Client: The target is ribosome-recycling factor from the PVC group of bacteria, with this sequence: MAAKDQAKQHMEGALEHLSKELGNLRTGRANPNMLDGVEVDVYGTKMRIRDLANITTPEARQILISPYDGQTAGPIAKGIEKANLGVQAVLEEGIVRVPIPPMDEQQRRDTVKFAKKKAEEAKVAVREARRRGNELVDGDGDMTEDDKHRQKKHIQELTDQYCKKVDELFDRKEKEIMQV

The starting minibinder is: SREELNERLIELVRELKRAGLPLPVFRRLAKIIMAVLRDGASEEVVDLLIRRIRRLMREFRRAGSDRSLEREYRRLARAISREIRARLREEAQ

Co-folded model of the target and the binder:
Amino acid sequence: MAAKDQAKQHMEGALEHLSKELGNLRTGRANPNMLDGVEVDVYGTKMRIRDLANITTPEARQILISPYDGQTAGPIAKGIEKANLGVQAVLEEGIVRVPIPPMDEQQRRDTVKFAKKKAEEAKVAVREARRRGNELVDGDGDMTEDDKHRQKKHIQELTDQYCKKVDELFDRKEKEIMQV
Amino acid sequence: SREELNERLIELVRELKRAGLPLPVFRRLAKIIMAVLRDGASEEVVDLLIRRIRRLMREFRRAGSDRSLEREYRRLARAISREIRARLREEAQ
Repeated sequence: MAAKDQAKQHMEGALEHLSKELGNLRTGRANPNMLDGVEVDVYGTKMRIRDLANITTPEARQILISPYDGQTAGPIAKGIEKANLGVQAVLEEGIVRVPIPPMDEQQRRDTVKFAKKKAEEAKVAVREARRRGNELVDGDGDMTEDDKHRQKKHIQELTDQYCKKVDELFDRKEKEIMQV
Repeated sequence: SREELNERLIELVRELKRAGLPLPVFRRLAKIIMAVLRDGASEEVVDLLIRRIRRLMREFRRAGSDRSLEREYRRLARAISREIRARLREEAQ
């Protein structure tokens, strides 16, 4: 595997890790994924909400749960309450609504600070991938000096591209978090 | 085991979601799956339901997933529901 390809692979890993960490941040916006861990006691067993219902977000701060069997709405609401997610389930004629409380300004600022820290860590990882790639180039006895220069230039171009992608991920998340 | 039967029915719901059926067809089939889960039907009835729904999904796929055939698939879904509910009533006796 060429040095530039190894560097790119590591840079992709850094970006993927950042994307996961930013995706886990609570933003005060409705996200059906926050319900993925909820266990519902129904039919004598434990089931996930996604297996019992269609889940939508008709508004930015509301999750709407439409069970396939309206009789499961009560058990679904109880499962949400037991999960202790900081939300309340509202039962309406076989449907469950979950209002999402807004984050206060301090919570938003703290979340942006955490997201920024993770973005900076991702940039460090991208620069580390550059450093390792350059070391592989320098250690390759089969490359001419012109080839080494060309490979290092490509690795630097990749570094710039991935740092920009990191910034773009952070900027998008910051806007999402700060939205009122 | 009851747990195994329930897991098979839950997987069927997931398959059904991926099939891309017209919404009225999906809703009717999902409702009958939930009824079988709720009533705790025998393995024979669970097997029958799975076979009927999988056949419907295969036919829909082979027809090119043509959503203009909604009426025909609604009729098939109603027939499946009637058959399964009849079996559930027989087992409750």

Consultant: Every structure and binding outcome here is computed, and none is measured.

Client: Does Ile10Val/Val13Ile give the target a stronger partner than the starting design, our baseline?

Consultant: No, an equivalent one is predicted. In the binder's first helix, Ile10 rests against target Met47 and Asp51, while the shorter valine reaches only Met47. Ile13, like the valine before it, just grazes the target. Binder Arg38 gains a hydrogen bond to target Gln71, and binder Met34 leaves target Tyr43. The baseline stays.

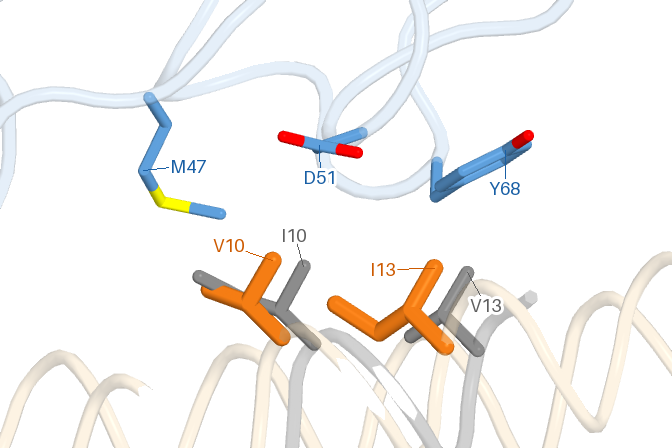
Ile10Val/Val13Ile near target Met47, Asp51 and Tyr68, with old side chains gray, new ones orange and target residues blue. Each close-up shows one of several predicted models, with close polar atoms joined by dashes; a bond that most other predictions lack is treated as absent in the text.

Client: After Arg14Lys/Arg38Asn, how well does this binder bind?

Consultant: Probably far less well, and no reliable pose emerges. Binder Arg14, in the first helix, forms a salt bridge with target Asp51. Arg38, in the second, forms one with target Asp69 and lies against Tyr43. Asparagine has no charge and lysine has a different reach, so both bridges may suffer, but the effects cannot be separated.

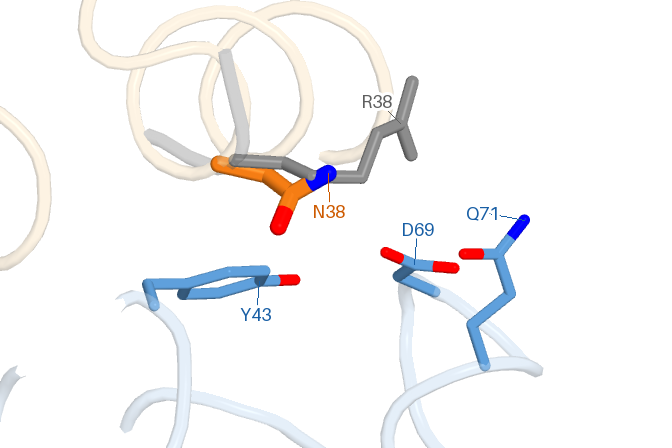
Arg38Asn laid onto the baseline pose, near target Tyr43, Asp69 and Gln71.

Client: Does Leu37Met/Tyr73Phe improve binding?

Consultant: No, it is predicted to be roughly neutral. Leu37, in the binder's second helix, touches target Tyr43, and the longer methionine also reaches Met47, without evident benefit. Binder position 73, in the fourth helix, makes no lasting contact either way. Neither substitution is kept.

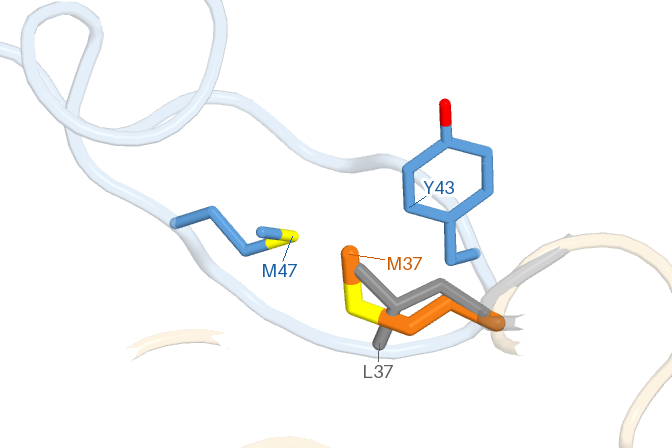
Leu37Met beside target Tyr43 and Met47.

Client: Arg27Met/Leu37Met: good idea or bad idea for binding?

Consultant: Good idea, as predicted affinity rises and this becomes the baseline. Arg27, in the binder's second helix, has no stable partner, whereas methionine lays its nonpolar chain against target Tyr68. Binder Met37 again spans target Tyr43 and Met47, while binder Met34 loses target Leu52. The previous variant makes position 27 the likelier contributor, though neither substitution appears alone.

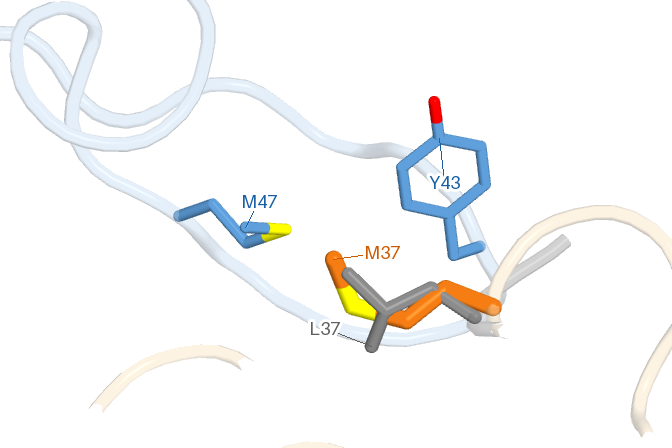
Leu37Met, from the Arg27Met/Leu37Met variant, with target Tyr43 and Met47.

Client: Can Arg14Pro/Ala30Gly/Met37Glu be regarded as beneficial for engaging the target?

Consultant: No, it is predicted to be highly detrimental, leaving the pose uncertain. Proline cannot bridge to target Asp51 and tends to break helices. Glycine removes the methyl group that binder Ala30 sets against target Tyr68, and glutamate brings charge to a nonpolar contact with target Tyr43 and Met47. Any of these could contribute.

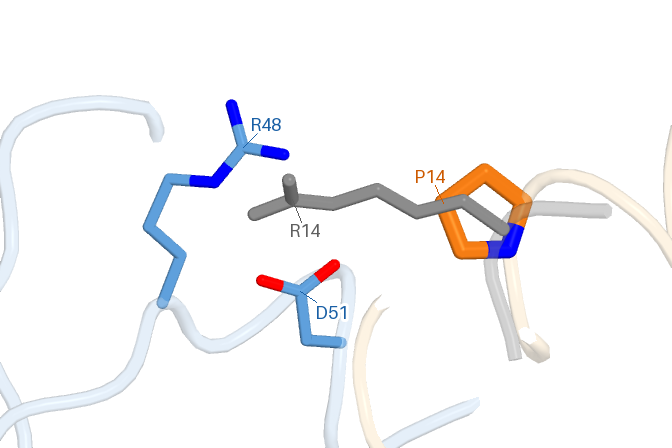
Arg14Pro laid onto the baseline pose, near target Arg48 and Asp51.

Client: If Lys17Ile were built, would it beat the baseline?

Consultant: Probably not; it is expected to fall short. Lys17, in the binder's first helix, hydrogen-bonds to the backbone of target Arg50. Isoleucine's side chain cannot do that and only brushes target Arg50 and Tyr68. This position seems to need a suitably placed hydrogen-bond donor.

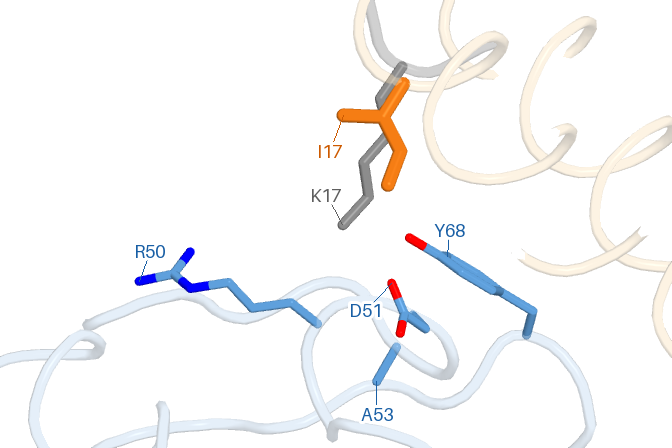
Lys17Ile near target Arg50, Asp51, Ala53 and Tyr68.

Client: Would Phe26Glu make a stronger partner for the target?

Consultant: Yes, a stronger one is predicted, and it becomes the baseline. Phe26, in the binder's second helix, leans on target Tyr68, whereas glutamate only skims Tyr68 and Asn54. However, binder Lys17 gains a hydrogen bond to the backbone of target Ala53. Removing the bulky ring may let the lysine settle better.

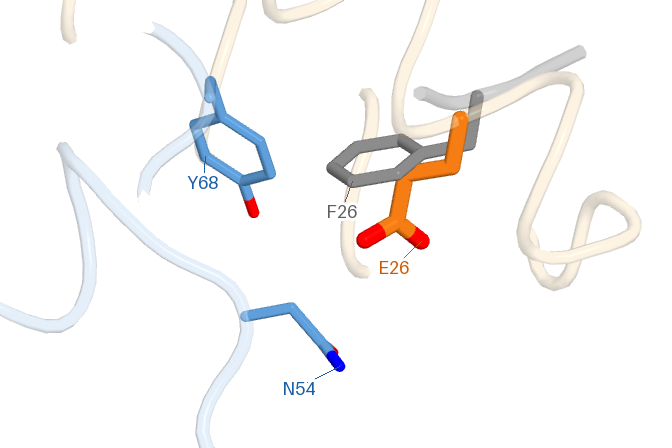
Phe26Glu beside target Asn54 and Tyr68.

Client: How does the binder fare after Ala30Phe/Met34His/Arg38Lys?

Consultant: It probably binds much less well. Binder Phe30 still meets target Tyr68. His34 keeps methionine's contacts with target Tyr43 and Tyr68, loses Asp69, and gains Leu52 and a hydrogen bond to the Asp51 backbone. Lys38 stays on target Tyr43 but trades the Asp69 salt bridge for a hydrogen bond to Gln71. Losing Asp69 may matter, though the contacts do not fully explain so large a drop.

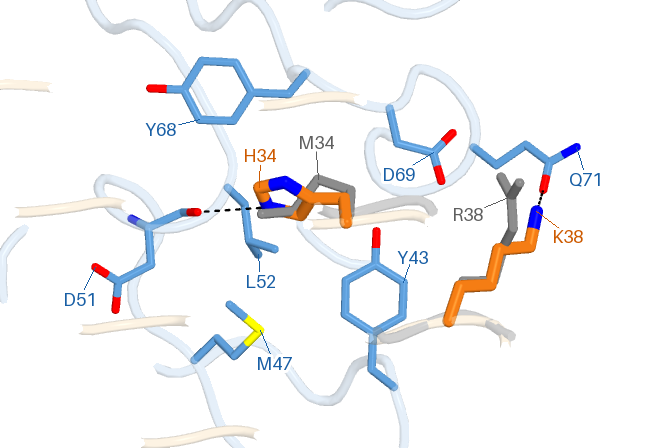
Met34His/Arg38Lys among target Tyr43, Met47, Asp51, Leu52, Tyr68, Asp69 and Gln71.

Client: Is binding improved by Leu69Lys/Leu76Lys?

Consultant: No, the prediction is roughly neutral, so the baseline stays. These binder positions, in a loop and the fourth helix, have no consistent target contact as leucine or lysine.

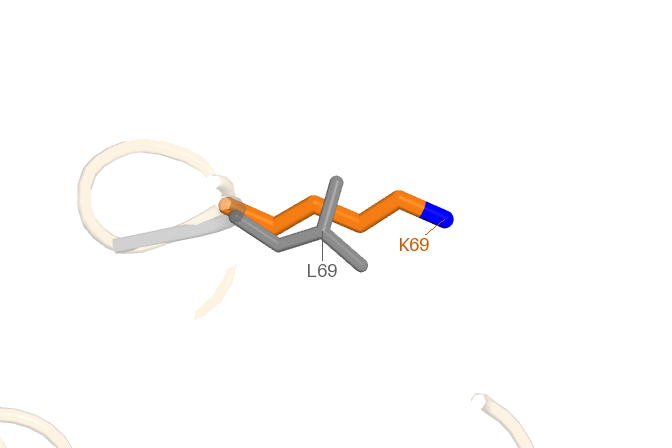
Leu69Lys, with no target residue close enough to draw.

Client: Is Pro24Ala a good or a bad idea?

Consultant: Neither, really. Predicted binding holds steady, and proline stays. Although it sits in the binder's second helix, neither side chain here keeps hold of the target.

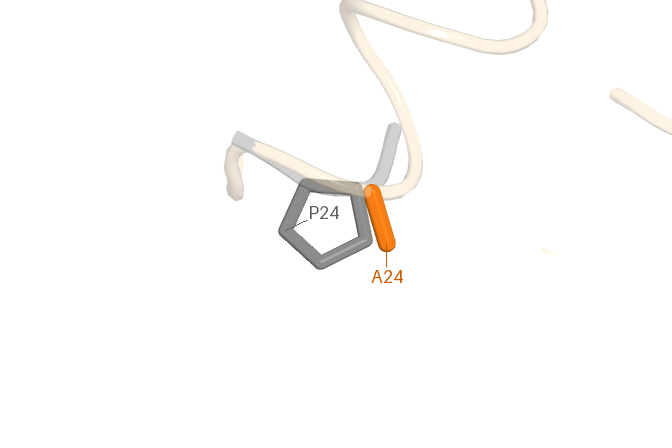
Pro24Ala, with no target residue near enough to show.

Client: Does Arg14Met/Lys17Ser count as beneficial?

Consultant: No, it is modelled as very harmful, with no dependable pose. Methionine lacks the charge to pair with target Asp51. Serine is probably too short for lysine's hydrogen bonds to target Tyr68 and the Arg50 and Ala53 backbone. Two likely anchors of the binder's first helix change together.

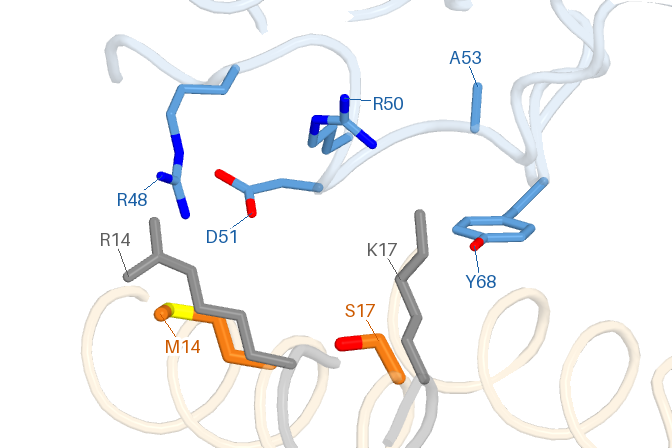
Arg14Met/Lys17Ser laid onto the baseline pose, near target Arg48, Arg50, Asp51, Ala53 and Tyr68.

Client: Assuming Lys17Gln were built, would it outdo the baseline?

Consultant: Probably not; they are expected to be even, so lysine stays. Glutamine keeps the hydrogen bonds to target Tyr68 and the Arg50 backbone but loses Ala53. Binder Leu23 and Met27 now touch target Asn54 and Ser66 respectively, and binder Glu26 hydrogen-bonds to Tyr68. A long donor apparently suffices at 17 without positive charge.

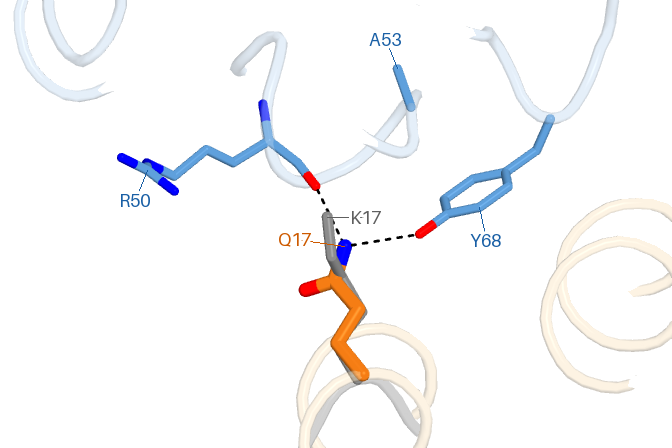
Lys17Gln beside target Arg50, Ala53 and Tyr68.

Client: Could Lys17Asp/Ala30Gln/Lys31Ala give the target a stronger partner?

Consultant: No, a far weaker one is predicted, with no trustworthy pose. Aspartate is short and cannot donate lysine's hydrogen bonds. Glutamine may crowd target Tyr68 where alanine fits, while binder Lys31 has only a glancing contact with that ring to lose. The blame cannot be apportioned.

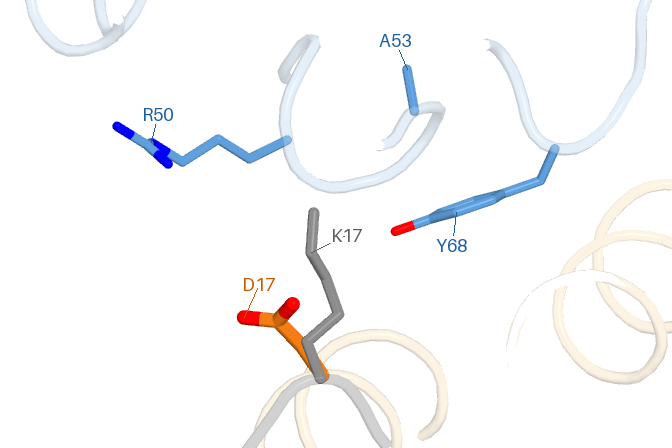
Lys17Asp laid onto the baseline pose, near target Arg50, Ala53 and Tyr68.

Client: How well does it bind after Arg14Met/Glu26Ser/Met37Leu?

Consultant: Probably far worse. Binder Met14 rests on target Arg50, but the Asp51 salt bridge is gone. Ser26 loses glutamate's light touch on target Asn54 and Tyr68, and Leu37 scarcely reaches target Tyr43 and Met47. Binder Met34 also leaves Tyr43. Every variant replacing Arg14 fares badly, which suggests its bridge matters, though it never changes alone.

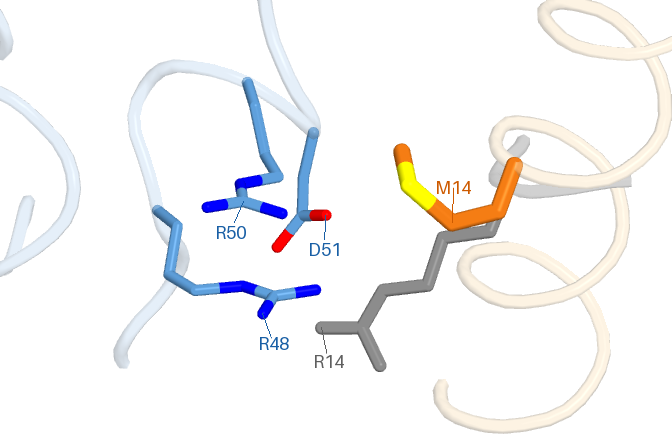
Arg14Met near target Arg48, Arg50 and Asp51.

Client: Does Ala30Glu/Lys31His/Met37Leu help binding?

Consultant: No, it makes predicted binding much worse, and the pose is unresolved. Glutamate puts bulk and charge against target Tyr68, histidine replaces a marginal contact there, and leucine shortens the reach toward target Met47. The starting binder accommodates Leu37, so crowding at 30 is a plausible but unproven cause.

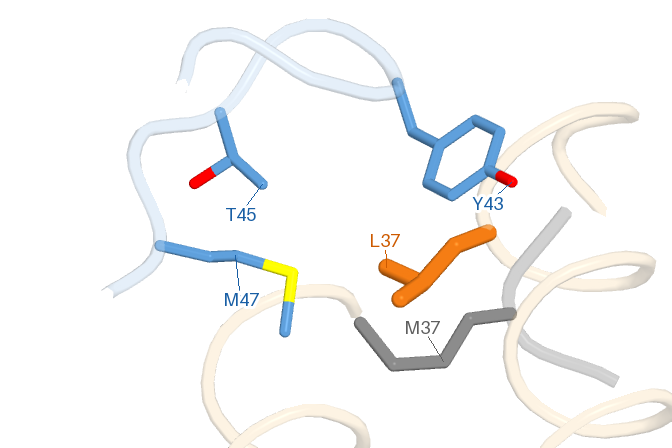
Met37Leu laid onto the baseline pose, near target Tyr43, Thr45 and Met47.

Client: Val13Ile/Lys31Glu: good or bad for binding?

Consultant: Neither; computed binding is about the same, and the baseline stays. Binder position 13 sits against target Asp51 as either residue. Position 31 hardly meets target Tyr68, which may be why reversing its charge is tolerated.

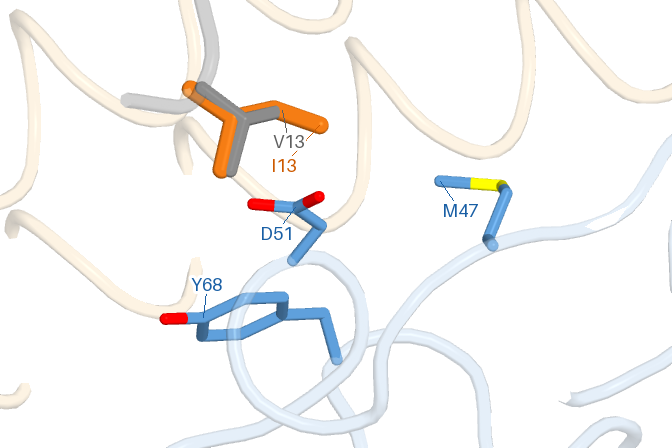
Val13Ile near target Met47, Asp51 and Tyr68.

Client: Can Ala30Gly/Met37Ile/Met57Ile be considered beneficial?

Consultant: Yes, it is predicted to be, and all three are kept. Binder Gly30 has less contact with target Tyr68 than alanine, Ile37 keeps target Tyr43 but drops Met47, and position 57, in the third helix, has no regular target contact. Binder Glu26 gains hydrogen bonds to target Asn54 and Tyr68, and binder Leu23 settles on Asn54. Binder Lys17 loses its Tyr68 bond, while binder Arg14 no longer sits near the like charge of target Arg48. Glycine may allow a closer fit, but no substitution is isolated.

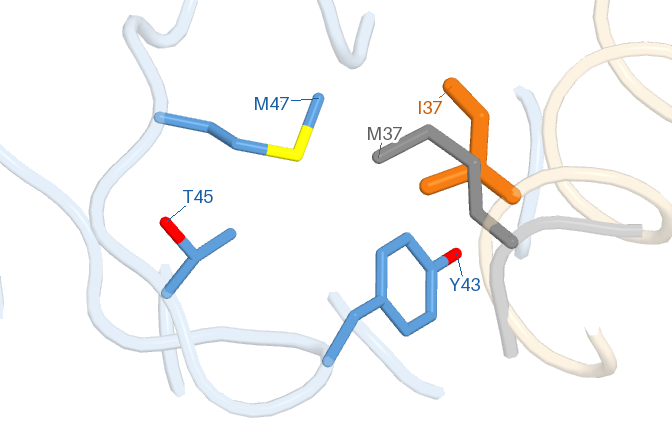
Met37Ile beside target Tyr43, Thr45 and Met47.

Client: Which design is best overall?

Consultant: That one, carrying Phe26Glu/Arg27Met/Ala30Gly/Leu37Ile/Met57Ile relative to the start. It is predicted to bind far better, with a confidently modelled interface: SREELNERLIELVRELKRAGLPLPVEMRLGKIIMAVIRDGASEEVVDLLIRRIRRLIREFRRAGSDRSLEREYRRLARAISREIRARLREEAQ

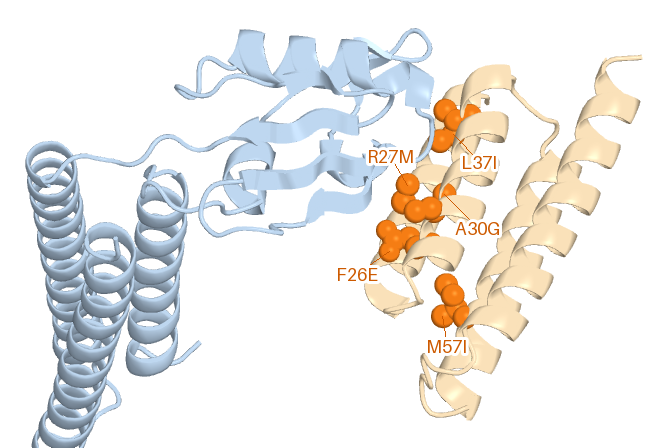
The final complex, with the target pale blue, the binder pale orange and side chains that differ from the start as orange spheres.

Client: What does this target want from a binder?

Consultant: The predictions favor arginines at binder positions 14 and 38, pairing with target Asp51 and Asp69, and a long donor, lysine or glutamine, at 17 for the backbone around target Arg50. Around target Tyr68, they favor glutamate at 26, methionine at 27 and a very small residue at 30. Nonpolar side chains complete the interface: binder Met34 against target Tyr43, Leu52 and Tyr68, Ile37 on Tyr43, Ile10 on Met47, and Leu23 on Asn54.

They argue against isoleucine at 17. Short residues there, larger residues at 30 and replacing either arginine also look unfavorable, though that evidence comes from combined substitutions. Added contacts alone do not guarantee better predicted binding.